# Minibinder against a Streptomyces TetR-family regulator

The target is a TetR-family transcriptional regulator from Streptomyces, a member of a family of DNA-binding proteins that commonly act as repressors. The binder is a 65-residue minibinder. Structures and binding effects here are all computed, reasonable guesses at best, and none has been measured.

Target sequence: MDDAWEGFCRYLEKLCQLQACDRAFNDLVSARLPLHVAGREMYERAKELCIQIMRNAQEQGVLRGDVTAQDIAFVIWSQAGIIRATRTIAPQAWRRHLHLMLDAFRTDGAHELPEPPLTSQQVDQTLVTLECTEEDCREQS

Starting binder sequence: MTKEERKKEKKKLKKEMKELLKELEEVEAEPDDPDPAEKERRYESLALEKYGAIMLYAYYSILSD

Modelled complex:
């Protein structure tokens, strides 16, 4: 298939759909996914595959070249929050937000972004900080 | 990769996700003593592996057709 953009979009939408259909999985993505811990065989293989899907779209010039794997991870993480917040009110609302973000990722019409992408260390630290804050609040209340 | 190979991989991944869920439940049921940090590390490793299996399952799901 020559359409790497379609492949990239379908993959992200499928992953978010699995999050929306499975509360335990969605909670795993948003609050407990320890990206700082060394992964095992399947996670490392999956990570390589996700990076390759992104790179293929960038090599075809359809995904903007300044997007990193960390930006994609942050999209997935933020989707988990939207899915959780809208589950009973508007259970499909995450699709609208995802597709707005996907439009923003297209090379065509892209403009320079004001901040550098997060590093992998910064993403890992963000997820660790969220977990600690929740635990601290529960312990002190 | 053929349609049959894709189906076999998805079936294998579903089995592995089920096994990983059982392992996660077993680790969670263990006492925190004597080493709660080690218990947490093992839980996180298994959780990450299950997430990887789900990511692979998503990939093979979009290749159908």
């Amino acid at each position: 298939m020559d359409d790497a953009w379609e492949g990239f979009c379908r993959y992200l939408e499928k992953l978010c759909q699995l999050q929306a259909c499975d509360r335990a999985f969605n909670d795993l993505v948003s609050a407990r996914l320890p990206l700082h811990v060394a992964g095992r065989e399947m996670y490392e293989r999956a990570k390589e595959l996700c990076i390759q899907i992104m790179r293929n779209a960038q090599e075809q010039g359809v995904l903007r070249g300044d997007v990193t794997a960390q930006d994609i991870a942050f999209v997935i993480w933020s989707q988990a929050g939207i899915i959780r917040a809208t589950r009973t009110i508007a259970p499909q609302a995450w699709r609208r937000h995802l597709h707005l973000m996907l439009d923003a990722f297209r090379t065509d019409g892209a403009h320079e972004l004001p901040e550098p992408p997060l590093t992998s260390q910064q993403v890992d630290q963000t997820l660790v900080t969220l977990e600690c804050t929740e635990e601290d609040c529960r312990e002190q209340s | 990769m053929t349609k049959e190979e894709r189906k076999k991989e998805k079936k294998k991944l579903k089995k592995e996700m089920k096994e990983l869920l059982k392992e996660l439940e077993e680790v969670e049921a263990e006492p925190d003593d004597p080493d709660p940090a080690e218990k947490e590390r093992r839980y996180e490793s298994l959780a990450l592996e299950k997430y990887g299996a789900i990511m692979l399952y998503a990939y093979y799901s979009i290749l159908s057709d």

The starting design is built around two helices, and helix 2 does nearly all the work. Its middle lies over a greasy patch of the target: Y51 and I54 reach F25, with L18, V29, L33 and Y43 close by, and L48 covers L33 and Y43. On one flank, E49 hydrogen-bonds through its side chain to the backbone of the target's M42 and Y43, while A53 and L56 also meet M42. Towards the C-terminus, Y59 sits among Y11, L49 and I53, and I62 lies against R10, Y11 and K14. Helix 1 adds little beyond E16, which touches M42. Binder residues E40 and E44 sit near the target's E131, acid facing acid.

Each design below changes the working design, meaning the best one so far.

1. The E40T/E44R/L56I variant of the binder is predicted to lose affinity, by a plain margin. T40 has no steady partner, and R44 still rests on P34. I56 keeps L56's neighbours, M42, R45 and A46, and adds L49. Removing two acids does relieve the repulsion from E131, but E49 loses its hydrogen bond to the backbone of Y43, which may be part of the cost. The starting design stays the working design.

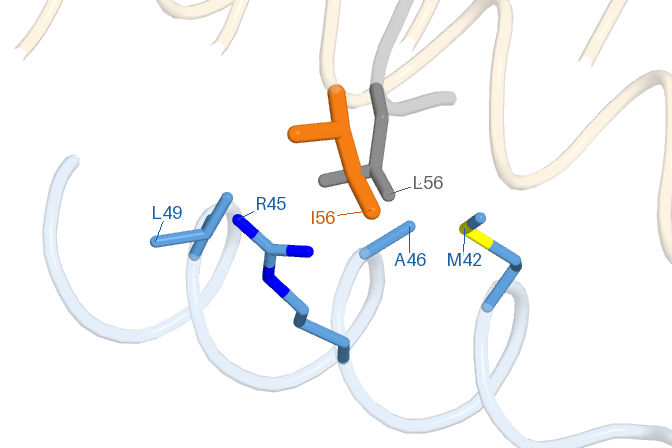
Swap L56I, with the old side chain in gray, the new one in orange and the target's M42, R45, A46 and L49 in blue. Each close-up shows one of several predicted models, with close polar atoms joined by dashes; only those that persist from model to model count as bonds in the text.

2. Following E16M/S45E/Y59N, the modelled complex shows badly impaired binding. The binder no longer has a dependable placement, so new contacts can't be read. In the working design E16 touches M42, S45 only grazes R40, and Y59 fills a space between Y11, L49 and I53. Asparagine is small and polar, so N59 probably leaves that greasy space poorly filled, though the three swaps are not separated. The working design is unchanged.

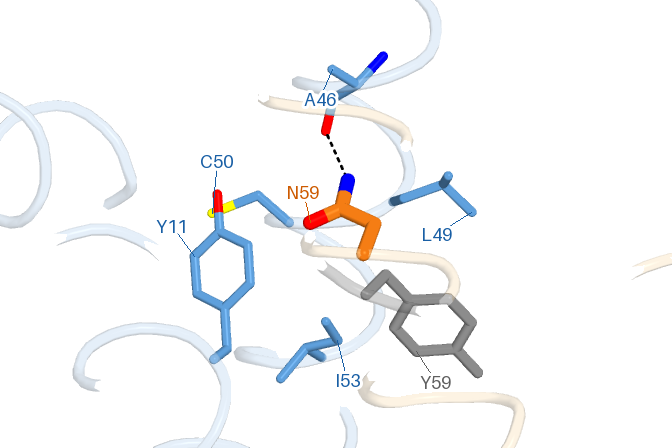
Swap Y59N beside the target's Y11, L49 and I53.

3. If the binder undergoes E49R/A53T/Y59L, its complex with the target is predicted to form far less readily. Again the pose is unreliable. The old E49 lies by R40 and M42 and hydrogen-bonds to the target backbone, A53 touches M42, and Y59 holds its usual pocket. R49 would bring a positive charge towards R40, a likely source of repulsion, but A53T and Y59L may share the blame. None of the three is kept.

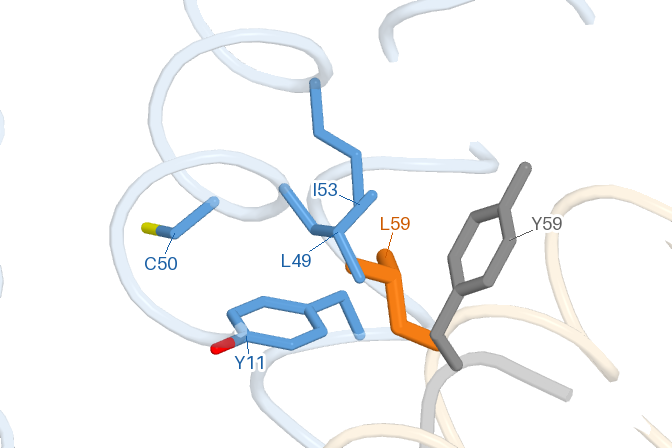
Swap Y59L beside the target's Y11, L49 and I53.

4. L48I/I62V is expected to leave binding about as it is. I48 keeps Y43 but lets go of L33, while V62 keeps its backbone hydrogen bond to R10 and its contact with Y11, losing only K14. Both swaps trade one greasy side chain for another of similar character, which probably explains the small effect. With no gain, neither is carried forward.

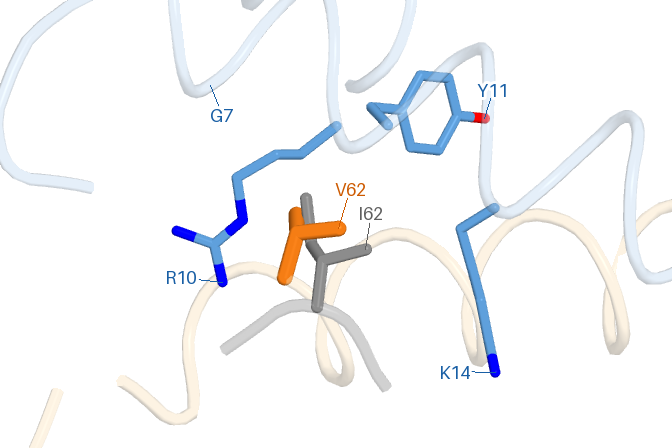
Swap I62V beside the target's R10, Y11 and K14.

5. The E44D/L48I variant's predicted affinity for the target is maintained, again at about the same level. D44 stays on P34 and forms a salt bridge with the target's R32, and I48 covers both L33 and Y43, just as L48 does. An acid one carbon shorter still suits this spot, it seems, but the new salt bridge brings no visible benefit. The working design keeps E44 and L48.

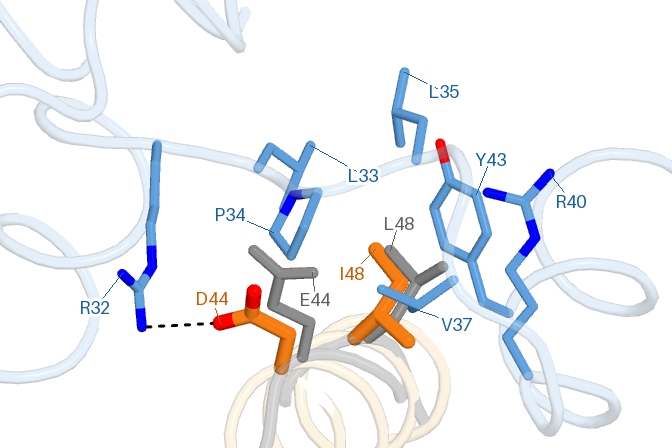
Swaps L48I and E44D near the target's R32, L33, P34 and Y43.

6. The E49F/Y59F/I62E variant of the binder is predicted to lose a great deal of affinity. No reliable pose survives. Before the swaps, E49 bonds to the backbone of M42 and Y43, Y59 packs among Y11, L49 and I53, and I62 lies over R10, Y11 and K14. A phenylalanine side chain cannot hydrogen-bond, so F49 must give up E49's bonds, a probable part of the loss. How much F59 and E62 add is unknown. All three are dropped.

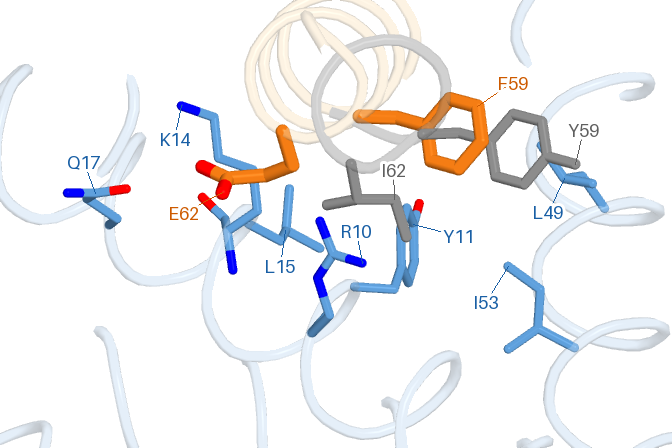
Swaps I62E and Y59F, laid onto the earlier design's pose, near the target's R10, Y11, K14, L49 and I53.

7. Following E23Y/L48P, the complex is predicted to show severely impaired binding. E23, on helix 1, has no steady contact with the target, whereas L48 sits mid-helix on L33 and Y43. Proline disrupts helices, so P48 probably disturbs the very helix that carries the interface, and the binder's placement becomes uncertain. L48 and E23 both remain.

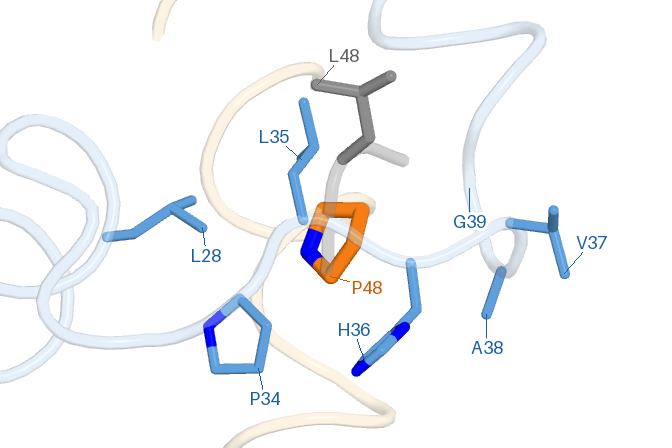
Swap L48P near the target's L28, P34, L35 and V37.

8. If the binder undergoes E44R/E49K, its complex with the target is expected to form far less readily. This time the pose can be read. R44 still touches P34 but now crowds the target's R32, positive against positive. K49 moves to A38 and G39, abandoning R40, M42 and the backbone hydrogen bonds, and E16 and A53 both lose M42. Two acids turned basic beside arginines R32 and R40 are a likely cause. The working design stands.

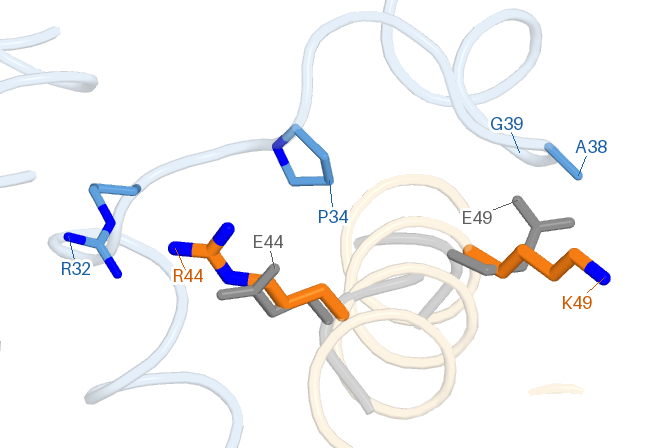
Swaps E44R and E49K near the target's R32, P34, A38 and G39, with the old binder laid onto the new pose.

9. Y43W/E49W/G52I is expected to weaken binding greatly. The binder's Y43 has no steady target contact, E49 makes its usual backbone hydrogen bonds, and G52 barely reaches M42, Y43 and A46. The new pose can't be trusted. Glycine has no side chain, so I52 probably forces bulk into a close approach between helix and target, on top of whatever W49 costs. None of these swaps is adopted.

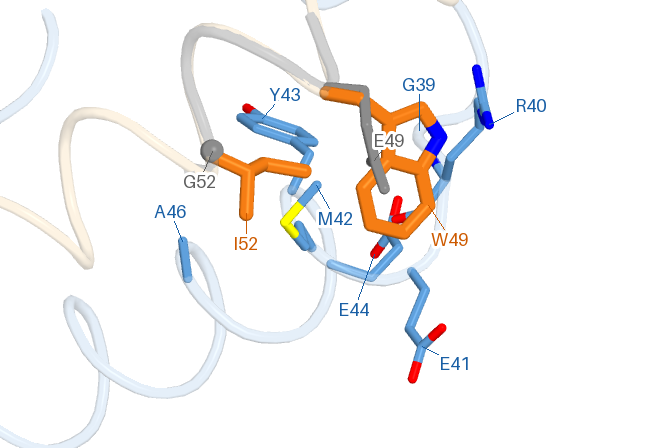
Swaps E49W and G52I, laid onto the earlier design's pose, near the target's R40, M42, Y43 and A46.

10. The L13S/L20I/L46F variant's predicted affinity for the target is sharply decreased. All three leucines only skim the target, L13 at M42, L20 at R40 and M42, and L46 at R40. Contacts this thin don't explain so large a drop, and the variant has no dependable pose to inspect. The leucines may matter more for holding the binder together, but that is a guess. They stay in the working design.

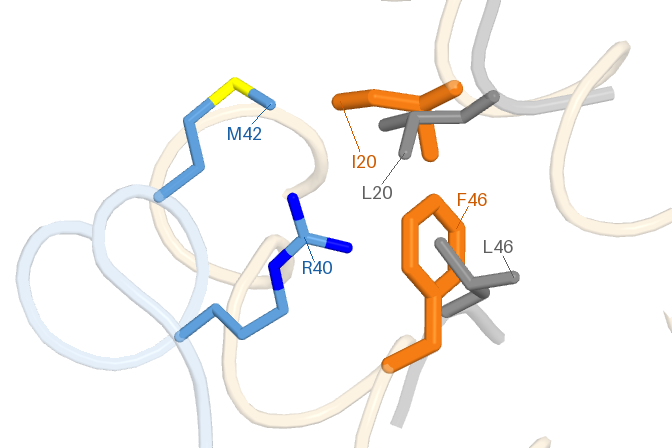
Swaps L20I and L46F, laid onto the earlier design's pose, near the target's R40 and M42.

11. The E49R/L56F variant of the binder is predicted to lose affinity, plainly though not drastically. F56 keeps M42, R45 and A46 and gains L49. R49, by contrast, only brushes G39 and M42, and E49's hydrogen bonds are gone. S45 picks up a side-chain bond to the backbone of A38, which is evidently not enough. The loss of the acid at 49 is the likelier cause, since F56 holds its ground. Both swaps are discarded.

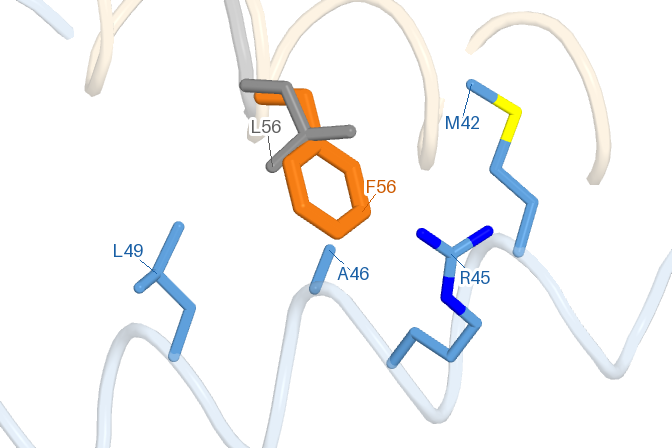
Swap L56F beside the target's M42, R45, A46 and L49.

12. Following M55W/I62Q, the complex is predicted to show heavily impaired binding. M55 sits over L15, Y43 and A46, with its backbone bonded to Y11, while I62 covers R10, Y11 and K14. Tryptophan is far bulkier than methionine and may not fit that enclosed spot, but the pose is too uncertain to check, and Q62 also swaps a greasy side chain for a polar one. M55 and I62 are retained.

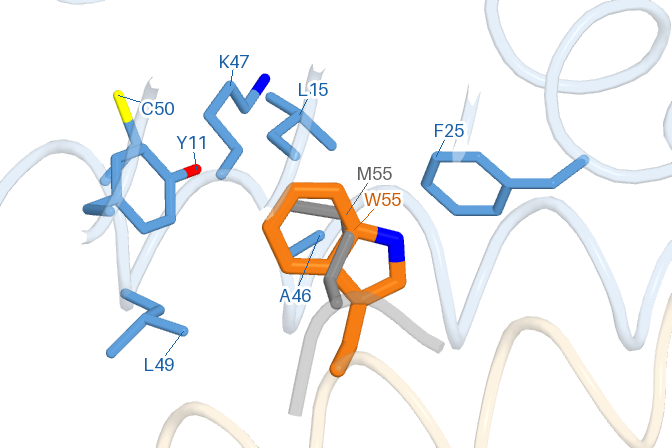
Swap M55W near the target's Y11, L15, F25 and A46.

13. If the binder undergoes E44F/L46F/A53I, its complex with the target is predicted to form far less readily. E44 rests on P34, L46 skims R40, and A53 fits against M42. Every swap here adds bulk, and crowding is a plausible reason, although the variant's placement is too unsure to show where. All three positions go back to their old residues.

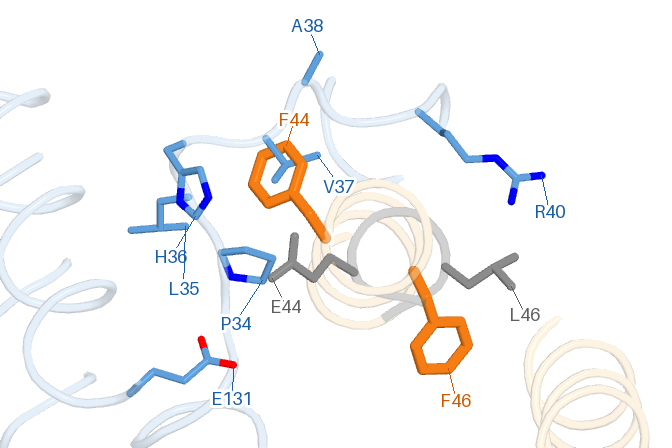
Swaps E44F and L46F, laid onto the earlier design's pose, near the target's P34, V37 and R40.

14. T2S/Y51V/I54T is expected to improve binding. V51 keeps F25, V29 and Y43, exchanging L33 for L28, and T54 still touches L18 and F25. Next door, K50 now reaches L28, while M55 gives up Y43. Residue 2 touches nothing in either version. The slimmer V51 perhaps lets the helix settle better on this greasy patch, but the contacts do not settle which swap helps. All three are carried forward into a new working design.

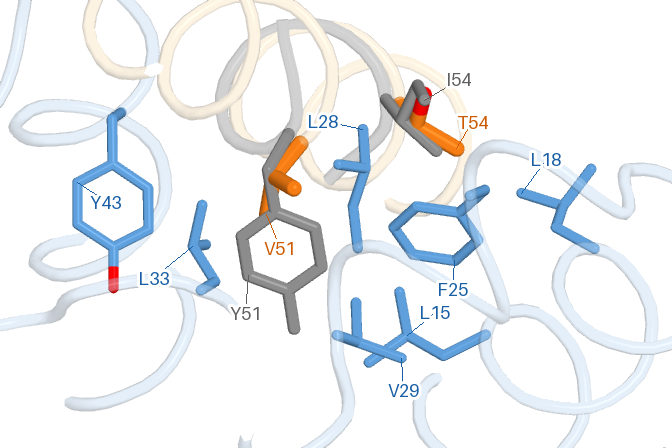
Swaps Y51V and I54T near the target's L18, F25, L28, V29 and Y43.

15. The E49I/G52F variant's predicted affinity for the target is greatly decreased. In the working design E49 now forms a salt bridge with R40 and hydrogen-bonds to the backbone of E41 and M42, and G52 still has only marginal contact. Isoleucine can replace neither the charge nor the hydrogen bonds, a likely loss, while F52 adds a large ring where there was no side chain. The pose is not dependable, and E49 and G52 stay.

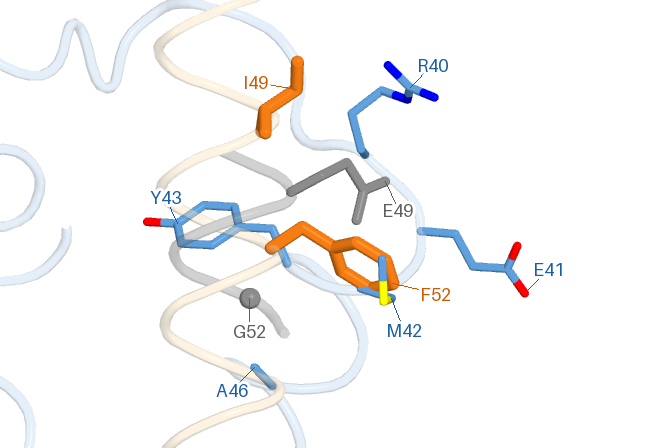
Swaps E49I and G52F, laid onto the earlier design's pose, near the target's R40, E41, M42, Y43 and A46.

16. The E44D/L48W variant of the binder is predicted to gain affinity. D44 keeps P34. W48 covers far more than L48 did, touching L33, P34, L35, V37, R40 and Y43, and its side chain hydrogen-bonds to the backbone of P34. S45 now bonds to the backbone of A38, and E49 trades its links to R40 and M42 for a backbone-to-backbone bond with G39. The broad aromatic ring is the probable source of the gain. Both swaps join the working design.

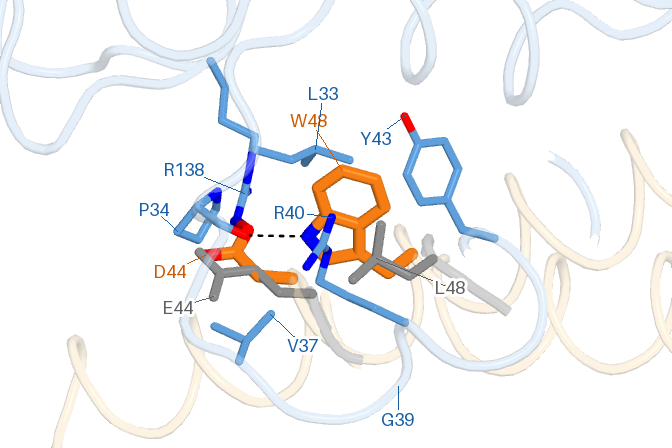
Swaps L48W and E44D near the target's L33, P34, V37, R40 and Y43.

17. Following L24K/E40S, the complex is predicted to show impaired binding, by a plain margin. K24 skims L28 just as L24 did, and residue 40 has no steady partner before or after. E49 regains R40 but loses its backbone bond to G39, and S45 now bonds to the backbone of G39. These small shifts don't clearly explain the loss. Neither swap is kept.

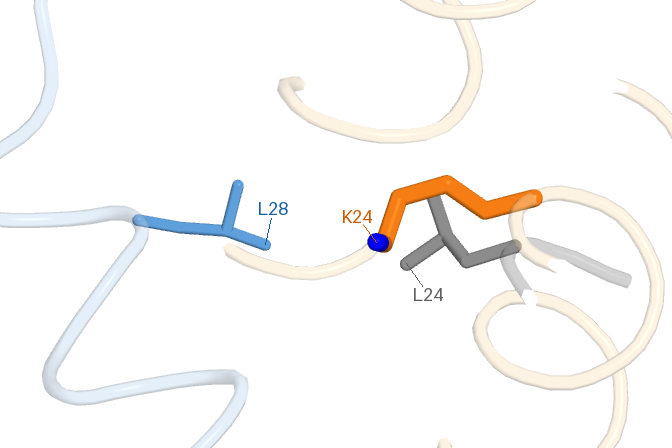
Swap L24K beside the target's L28.

The best design overall is therefore the one from paragraph 16, which carries T2S, E44D, L48W, Y51V and I54T and is predicted to bind far better than the starting design.

Final binder sequence: MSKEERKKEKKKLKKEMKELLKELEEVEAEPDDPDPAEKERRYDSLAWEKVGATMLYAYYSILSD

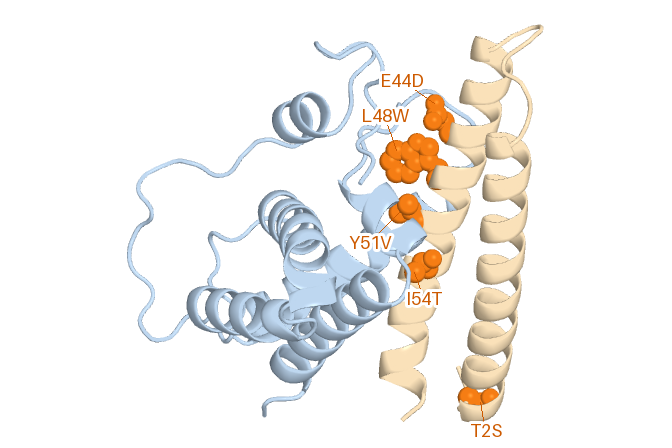
The whole final complex, with the target in pale blue, the binder in pale orange and the side chains that differ from the start as orange spheres.

What this target wants, as far as the predictions go, is one well-formed helix laid along its greasy surface. Position 48 favors a broad aromatic: tryptophan comes with a gain, isoleucine is neutral, and proline comes with a collapse. E44D accompanies W48, but it made no difference alongside L48I, so W48 is the likelier contributor. Positions 51 and 54 do well with the modest valine and threonine, though these were only tried together.

Position 49 favors glutamate. Arginine, lysine, phenylalanine, tryptophan and isoleucine all appear in weaker designs, always with other swaps. At 44, a short acid is tolerated, while arginine and phenylalanine turn up only in losing combinations. Near R32 and R40, added positive charge looks unwise.

Tyrosine at 59 is best left alone, since asparagine, leucine and phenylalanine all coincide with large losses. Position 62 accepts valine, but glutamate and glutamine appear only in failures, so a greasy side chain is the safer choice. Keep 52 as glycine and 53 as alanine, where bulkier residues never accompany a gain, and keep methionine at 55, where tryptophan fared badly. Leucine at 56 also holds up better than the designs carrying isoleucine or phenylalanine. Finally, residues that hardly touch the target, such as L13, L20, L24 and L46, are not free to change: every design that alters them is predicted to be worse, even where the contacts cannot say why.